# Mutations in a minibinder against an oomycete aspartic protease

The target is a eukaryotic/viral-type aspartic protease from Oomycota, possibly a single domain of a larger protein. The binder has 85 residues. All structures and outcomes described here are computed predictions, and none comes from an experiment.

Target sequence: MTASVAGRRNKEADATFGPKYSTLNRTVHPAFRTVADWVTLAVEVGRSQSWRSLVETAEWWCDYSGVQYILLLKISRTGIQMRYELYDIAVLGILPAPTTTGTLYFNSRDEPDVNVSFDMHRILSIPHGQALPFGVNEIAHVDLRIIMDLVIDTIRV

Starting binder sequence: QKKRYKIYFENEGLPFPPIRGKFGAFLFEFYFHIMYSLIKKDIKEKLKKKKKKKKDKKKSKKEFKKEAKKALKKLLKFLKKLEKQ

Computed backbone of the complex, before any changes:
């Protein structure tokens, strides 16, 4: 999607997530947004892109009204190494220190199975005390090694 | 695009049960969209290398769509496999 922030150039987003029209119990979308451009999680993925360039994209996203989480992923061309940082956005326009960082290696036994976690009430903008959609846990626990497995099996050179 | 993977993404608001497996609907969508972004970038890079003989924009757009469709079928197959582990 093409994302926009007032006073900045547009951005072609990699992977974005947020409430949909059909999301029951969701709040009203943020100011200057519609449901169509409501982004609560932005994931920016680099292969040849430098880590500095990825951090610049996180600095862009932290000004995006409605954003709750920014996930940066840099995966090697072969998929055998991936660096990640998760940002939890408490204040619009302020990029904090990442809450979670790490580097994953293919077939490493020392790496945890859960690398990042998301509060699904924040992702879907559903107040606590109201029901999440069927099959959605309160906390989404993510195994980022799945992305490495998929790269190796689907787009490895 | 969500149209090319209708079953999983028509339920993005999650009013219906997701496909049963260890992922659930959110994680399946999470992995799918991240991988689709990577696949699009990979296809664009490969097509740029072919474009040293650049002759026809319509042909290049059709080739992108063809390669993306192949890659999406493969991605969905592997996602379903991993979900069953």

The site combines hydrophobic strand residues of the target (F17, L41, V43, V45, F118, V142) with a helical stretch running from I146 to I155, and is bordered by charged D14 and R47. The binder's first helix lies across this surface, while its second meets the target around L150 and T154. Each design is made from, and compared with, the baseline, meaning the best design up to that point.

## L75Y

It seems from the prediction that the L75Y variant binds the target less strongly than the baseline. Binder L75, in the second helix, only grazes target L150 and T154. Tyrosine settles against L150, but binder K74 loses its hydrogen bond to the target's D153 backbone, and binder F30 and I34 lose target L144 and L73. Despite new contacts elsewhere, the larger ring may disturb how both helices sit.

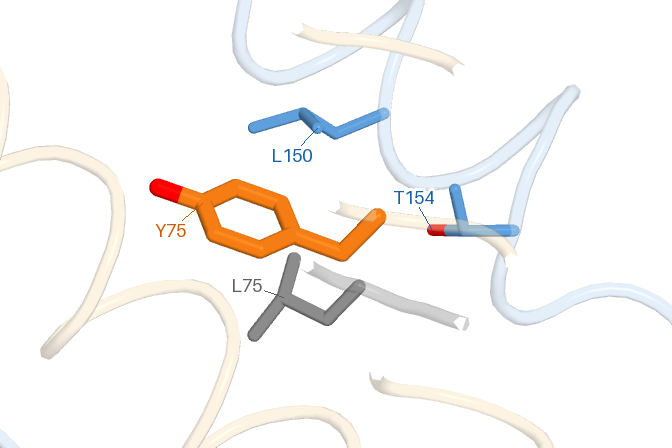
L75Y beside target L150 and T154, with the old side chain in gray, the new one in orange and target residues in blue. These views use one predicted model apiece and draw its polar contacts as dashes; only those that persist from model to model count as bonds in the text.

## K2Y/L82S

Carrying K2Y/L82S, the binder is predicted to be severely impaired relative to the baseline. Loop position 2 makes no lasting contact as either residue. L82, in the second helix, rests on target L150, whereas the small, polar serine does not. The binder moves, and its L79 also leaves L150. Lost hydrophobic cover is a plausible cause, although neither mutation is tested alone.

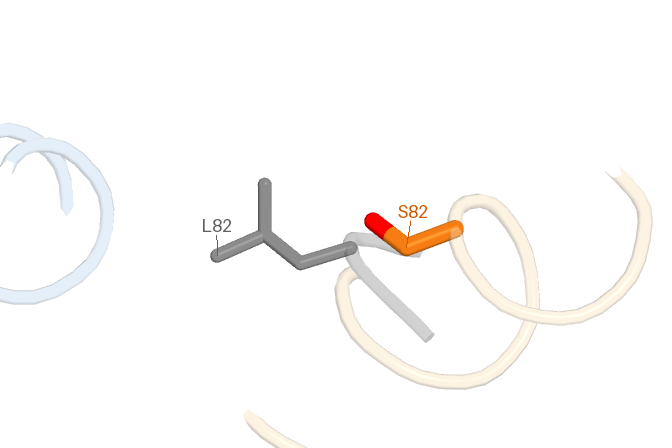
L82S, with the old binder superimposed on the new pose and no target residue near enough to draw.

## K6Y/F78L

For K6Y/F78L, the model expects binding to rise. Loop position 6 has no stable contact before or after. In the second helix, F78 lies against target D153 and T154, while leucine meets L150 as the binder repositions. An aliphatic partner may suit leucine better than those polar residues suit phenylalanine, but the two mutations cannot be separated. Although binder K49 approaches the like-charged target R77, this design becomes the baseline.

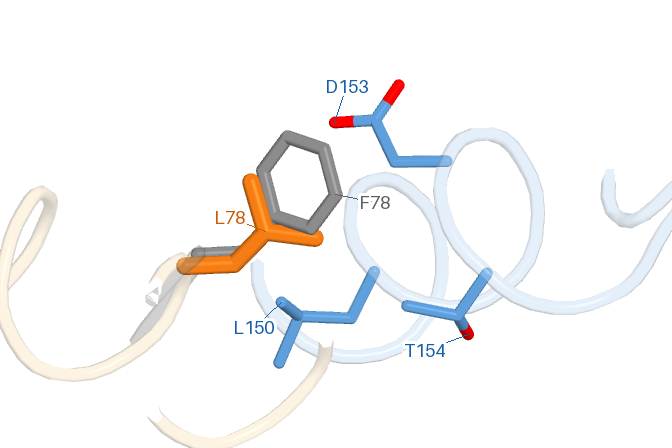
F78L with target L150, D153 and T154.

## M35F/K74N

The M35F/K74N variant appears, in the model, to bind more weakly than the baseline. M35, in the first helix, touches target I147, L150 and V151; the stiffer phenylalanine gives up I147 and reaches T154 and I155. In the second helix, the shorter asparagine loses K74's hydrogen bond to the target's D153 backbone. Either change could account for the decline.

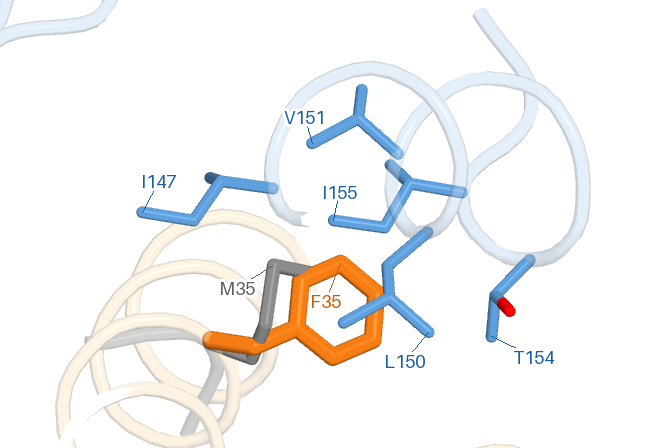
M35F among target I147, L150, V151, T154 and I155.

## F9L

With F9L, the binder is essentially unchanged in predicted binding, and the baseline stays. Neither side chain at this loop position engages the target consistently, which probably explains the tolerance.

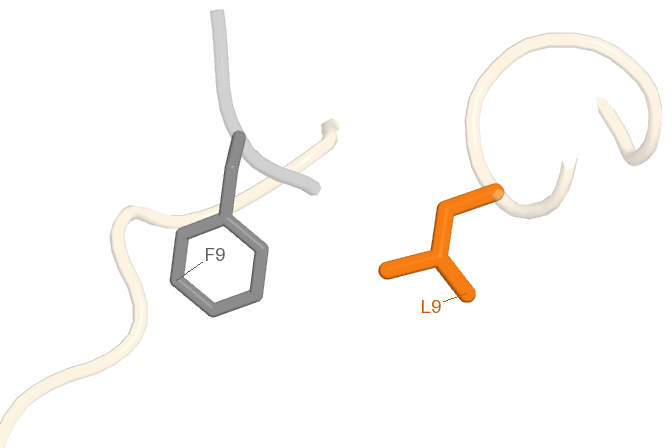
F9L, with the old binder overlaid on the new pose and no target residue within drawing range.

## F30Y/I34L

For F30Y/I34L, the model expects binding to fall sharply. Both positions lie in the first helix: F30 sits among target F17, L41, L71, F118, V142 and L144, and I34 against V43, L73 and I147. The variant cannot be placed reliably, so its contacts are unknown. Burying a hydroxyl in a nonpolar pocket or altering the neighbouring side chain's branching could each spoil a close fit.

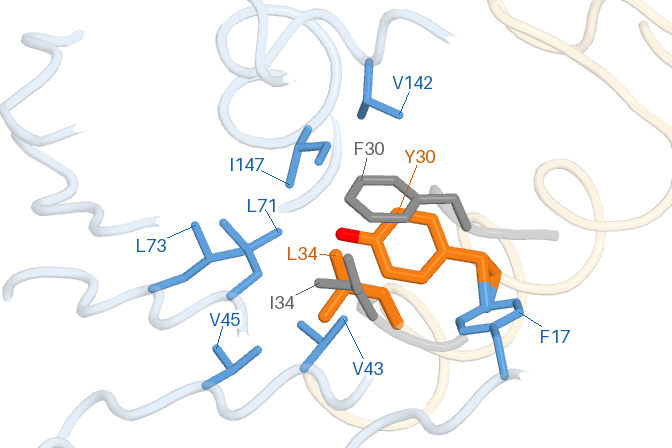
F30Y/I34L with target F17, V43, V45, L71, L73, V142 and I147.

## G13S/L38V

The prediction suggests that G13S/L38V binds about as strongly as the baseline, which is retained. Loop position 13 forms no persistent contact either way. In the first helix, shortening L38 to valine preserves contact with target R47 but loses V45. Binder K41 now leans on both residues, though without its hydrogen bond to the V45 backbone, and may partly compensate.

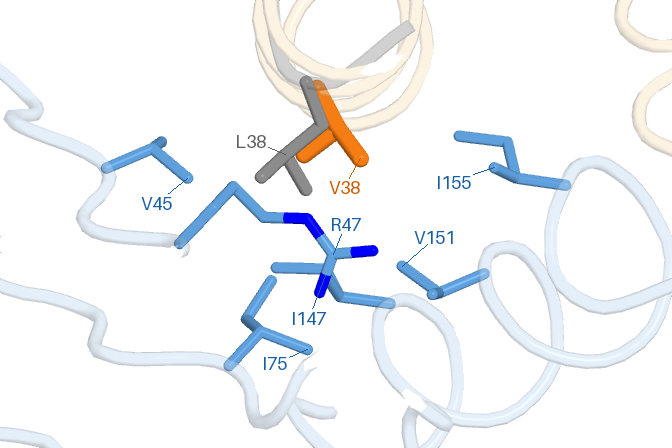
L38V with nearby target residues, including V45, R47 and I75.

## S37A/L75F

Carrying S37A/L75F, the binder is greatly impaired in computed binding. Position 37, in the first helix, touches target D14 as either serine or alanine. Phenylalanine at 75 presses on target L150, which leucine only brushes; the binder shifts and its M35 loses target I147. Together with L75Y, this suggests that an aromatic ring fits poorly here, although removing the serine hydroxyl may also contribute.

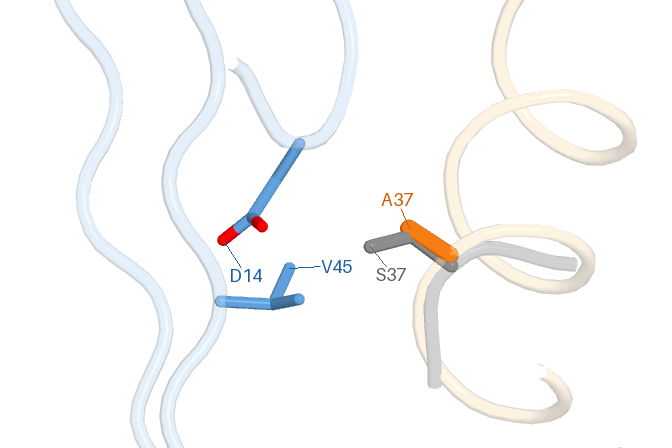
S37A beside target D14 and V45.

## Y8L

For Y8L, the model expects binding to hold, and the baseline stands. The loop tyrosine has no regular partner, and leucine only skims target G18 and K20. The binder's placement changes, but such marginal contact apparently adds little.

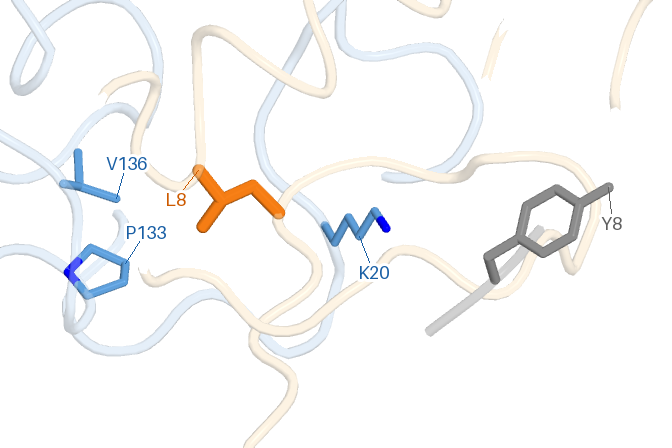
Y8L near target K20, P133 and V136, with the old binder superimposed on the new pose.

## H33M

It seems that the H33M variant matches the baseline in predicted binding, so it is not adopted. Histidine and methionine at this first-helix position both lie against target F17, suggesting that the contact does not require a ring.

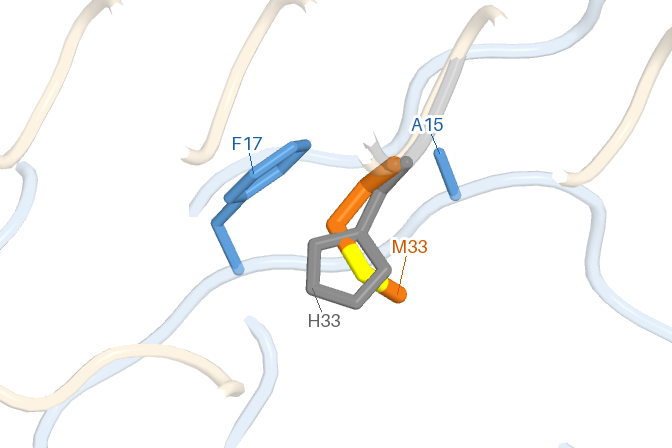
H33M beside target A15 and F17.

## F26E

Carrying F26E, the binder is expected to bind less well than the baseline. F26, in the first helix, covers target F118, M120 and A140. Glutamate keeps the latter two, loses F118 and hydrogen-bonds to the side chain and backbone of target N137. The binder moves, and its F23, S37 and L38 lose target I146, D14 and R47, respectively. The new hydrogen bonds apparently do not repay replacing an aromatic ring with a charge on a hydrophobic patch.

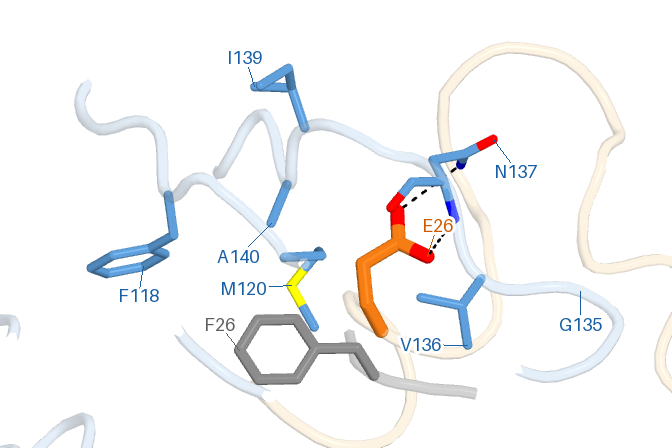
F26E with surrounding target residues, including F118, M120, N137 and A140.

## D42Y

For D42Y, the model expects binding to strengthen. D42, in the first helix, forms a salt bridge with target R47 and touches I155. Tyrosine gives up the bridge but lies against R47, I75, V151 and I155, and this broader nonpolar contact plausibly outweighs the lost charge pair.

The binder also repositions. Its N-terminal K2, I7 and Y8 reach target E12, F17 and K20, while its F23, F30 and H33 lose target I146, L71 and F17. The gain may therefore extend beyond the tyrosine itself. D42Y joins K6Y/F78L in the baseline.

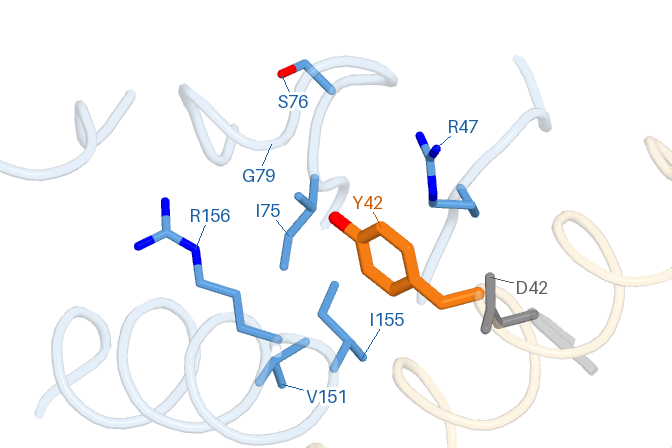
D42Y with nearby target residues, including R47, I75, V151 and I155.

## Y5H

The Y5H variant appears to bind about as well as the baseline in the model, and is not carried forward. The loop tyrosine lightly touches target T16 and F17, whereas histidine grazes M1. Binder K2, Y6 and I7 lose target E12, K20 and F17, which suggests that these N-terminal contacts contribute little.

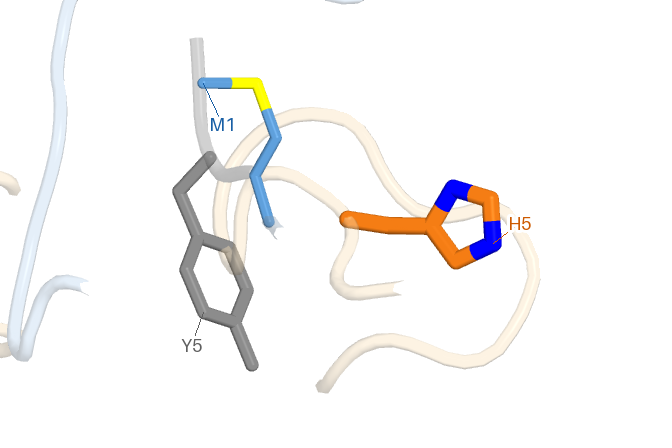
Y5H near target M1, with the old binder overlaid on the new pose.

## F26E/Y31L

Carrying F26E/Y31L, the binder is predicted to be far weaker than the baseline. Glutamate again trades target F118 for hydrogen bonds to N137. Y31, also in the first helix, contacts target V142, I146 and I147 and hydrogen-bonds to the D143 backbone; leucine, smaller and without a hydroxyl, keeps only I147. The binder shifts and loses N-terminal contacts. The drop exceeds that for F26E alone, hinting at an added cost from Y31L, although the baselines differ.

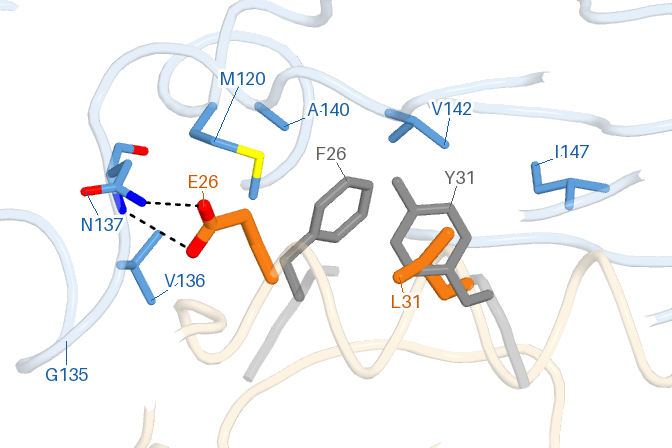
F26E/Y31L with surrounding target residues, including M120, N137, A140, V142 and I147.

## K41M

For K41M, the model expects binding to fall. K41, in the first helix, lies along target V45 and R47 and forms a salt bridge with D14. Methionine keeps the V45 and R47 contacts but cannot pair with the aspartate, and binder S37 loses its hydrogen bond to the D14 backbone. Hydrophobic contacts are both gained and lost elsewhere, so the missing charge is the likeliest cause. The baseline is kept.

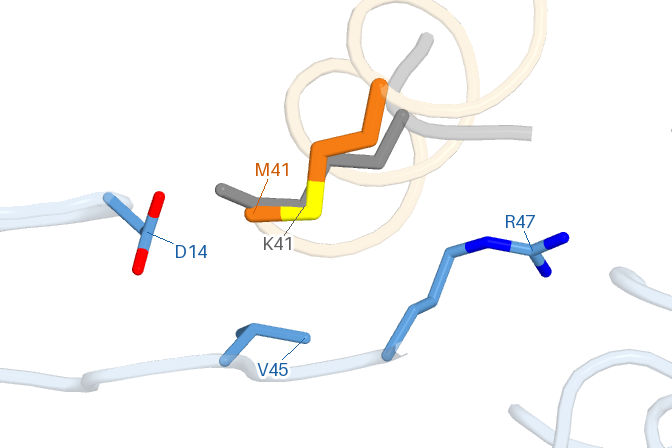
K41M with target D14, V45 and R47.

## The final design and what the target favors

The best design overall is K6Y/D42Y/F78L. It is predicted to bind more strongly than the starting binder, and its interface is modelled with confidence.

Final binder sequence: QKKRYYIYFENEGLPFPPIRGKFGAFLFEFYFHIMYSLIKKYIKEKLKKKKKKKKDKKKSKKEFKKEAKKALKKLLKLLKKLEKQ

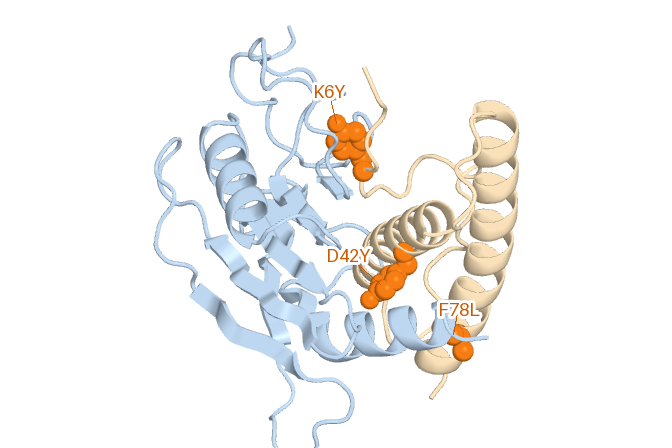
The final complex, with the target in pale blue, the binder in pale orange and side chains differing from the start as orange spheres.

The predictions favor a hydrophobic face on the binder's first helix. F26 covers target F118 and M120, F30 and I34 meet the strands around F17 and V43, and Y31 and M35 engage I146 and I147, with the tyrosine also bonding to the D143 backbone. Farther along, the preferences at neighbouring binder positions differ: 41 favors a positive charge for target D14, while 42 favors tyrosine over aspartate against target R47, I75, V151 and I155.

In the second helix, the favored arrangement has leucines at 78, 79 and 82 around target L150, and K74 reaching the backbone near D153, though the evidence comes from paired mutations and contacts. Binder positions 5, 8, 9, 13, 33 and 38 tolerate the substitutions tried. The predictions argue against glutamate at 26, loss of the charge at 41 and aromatic rings at 75. They also disfavor K2Y/L82S, M35F/K74N and especially disturbing the core with F30Y/I34L, without showing which member of each pair is responsible.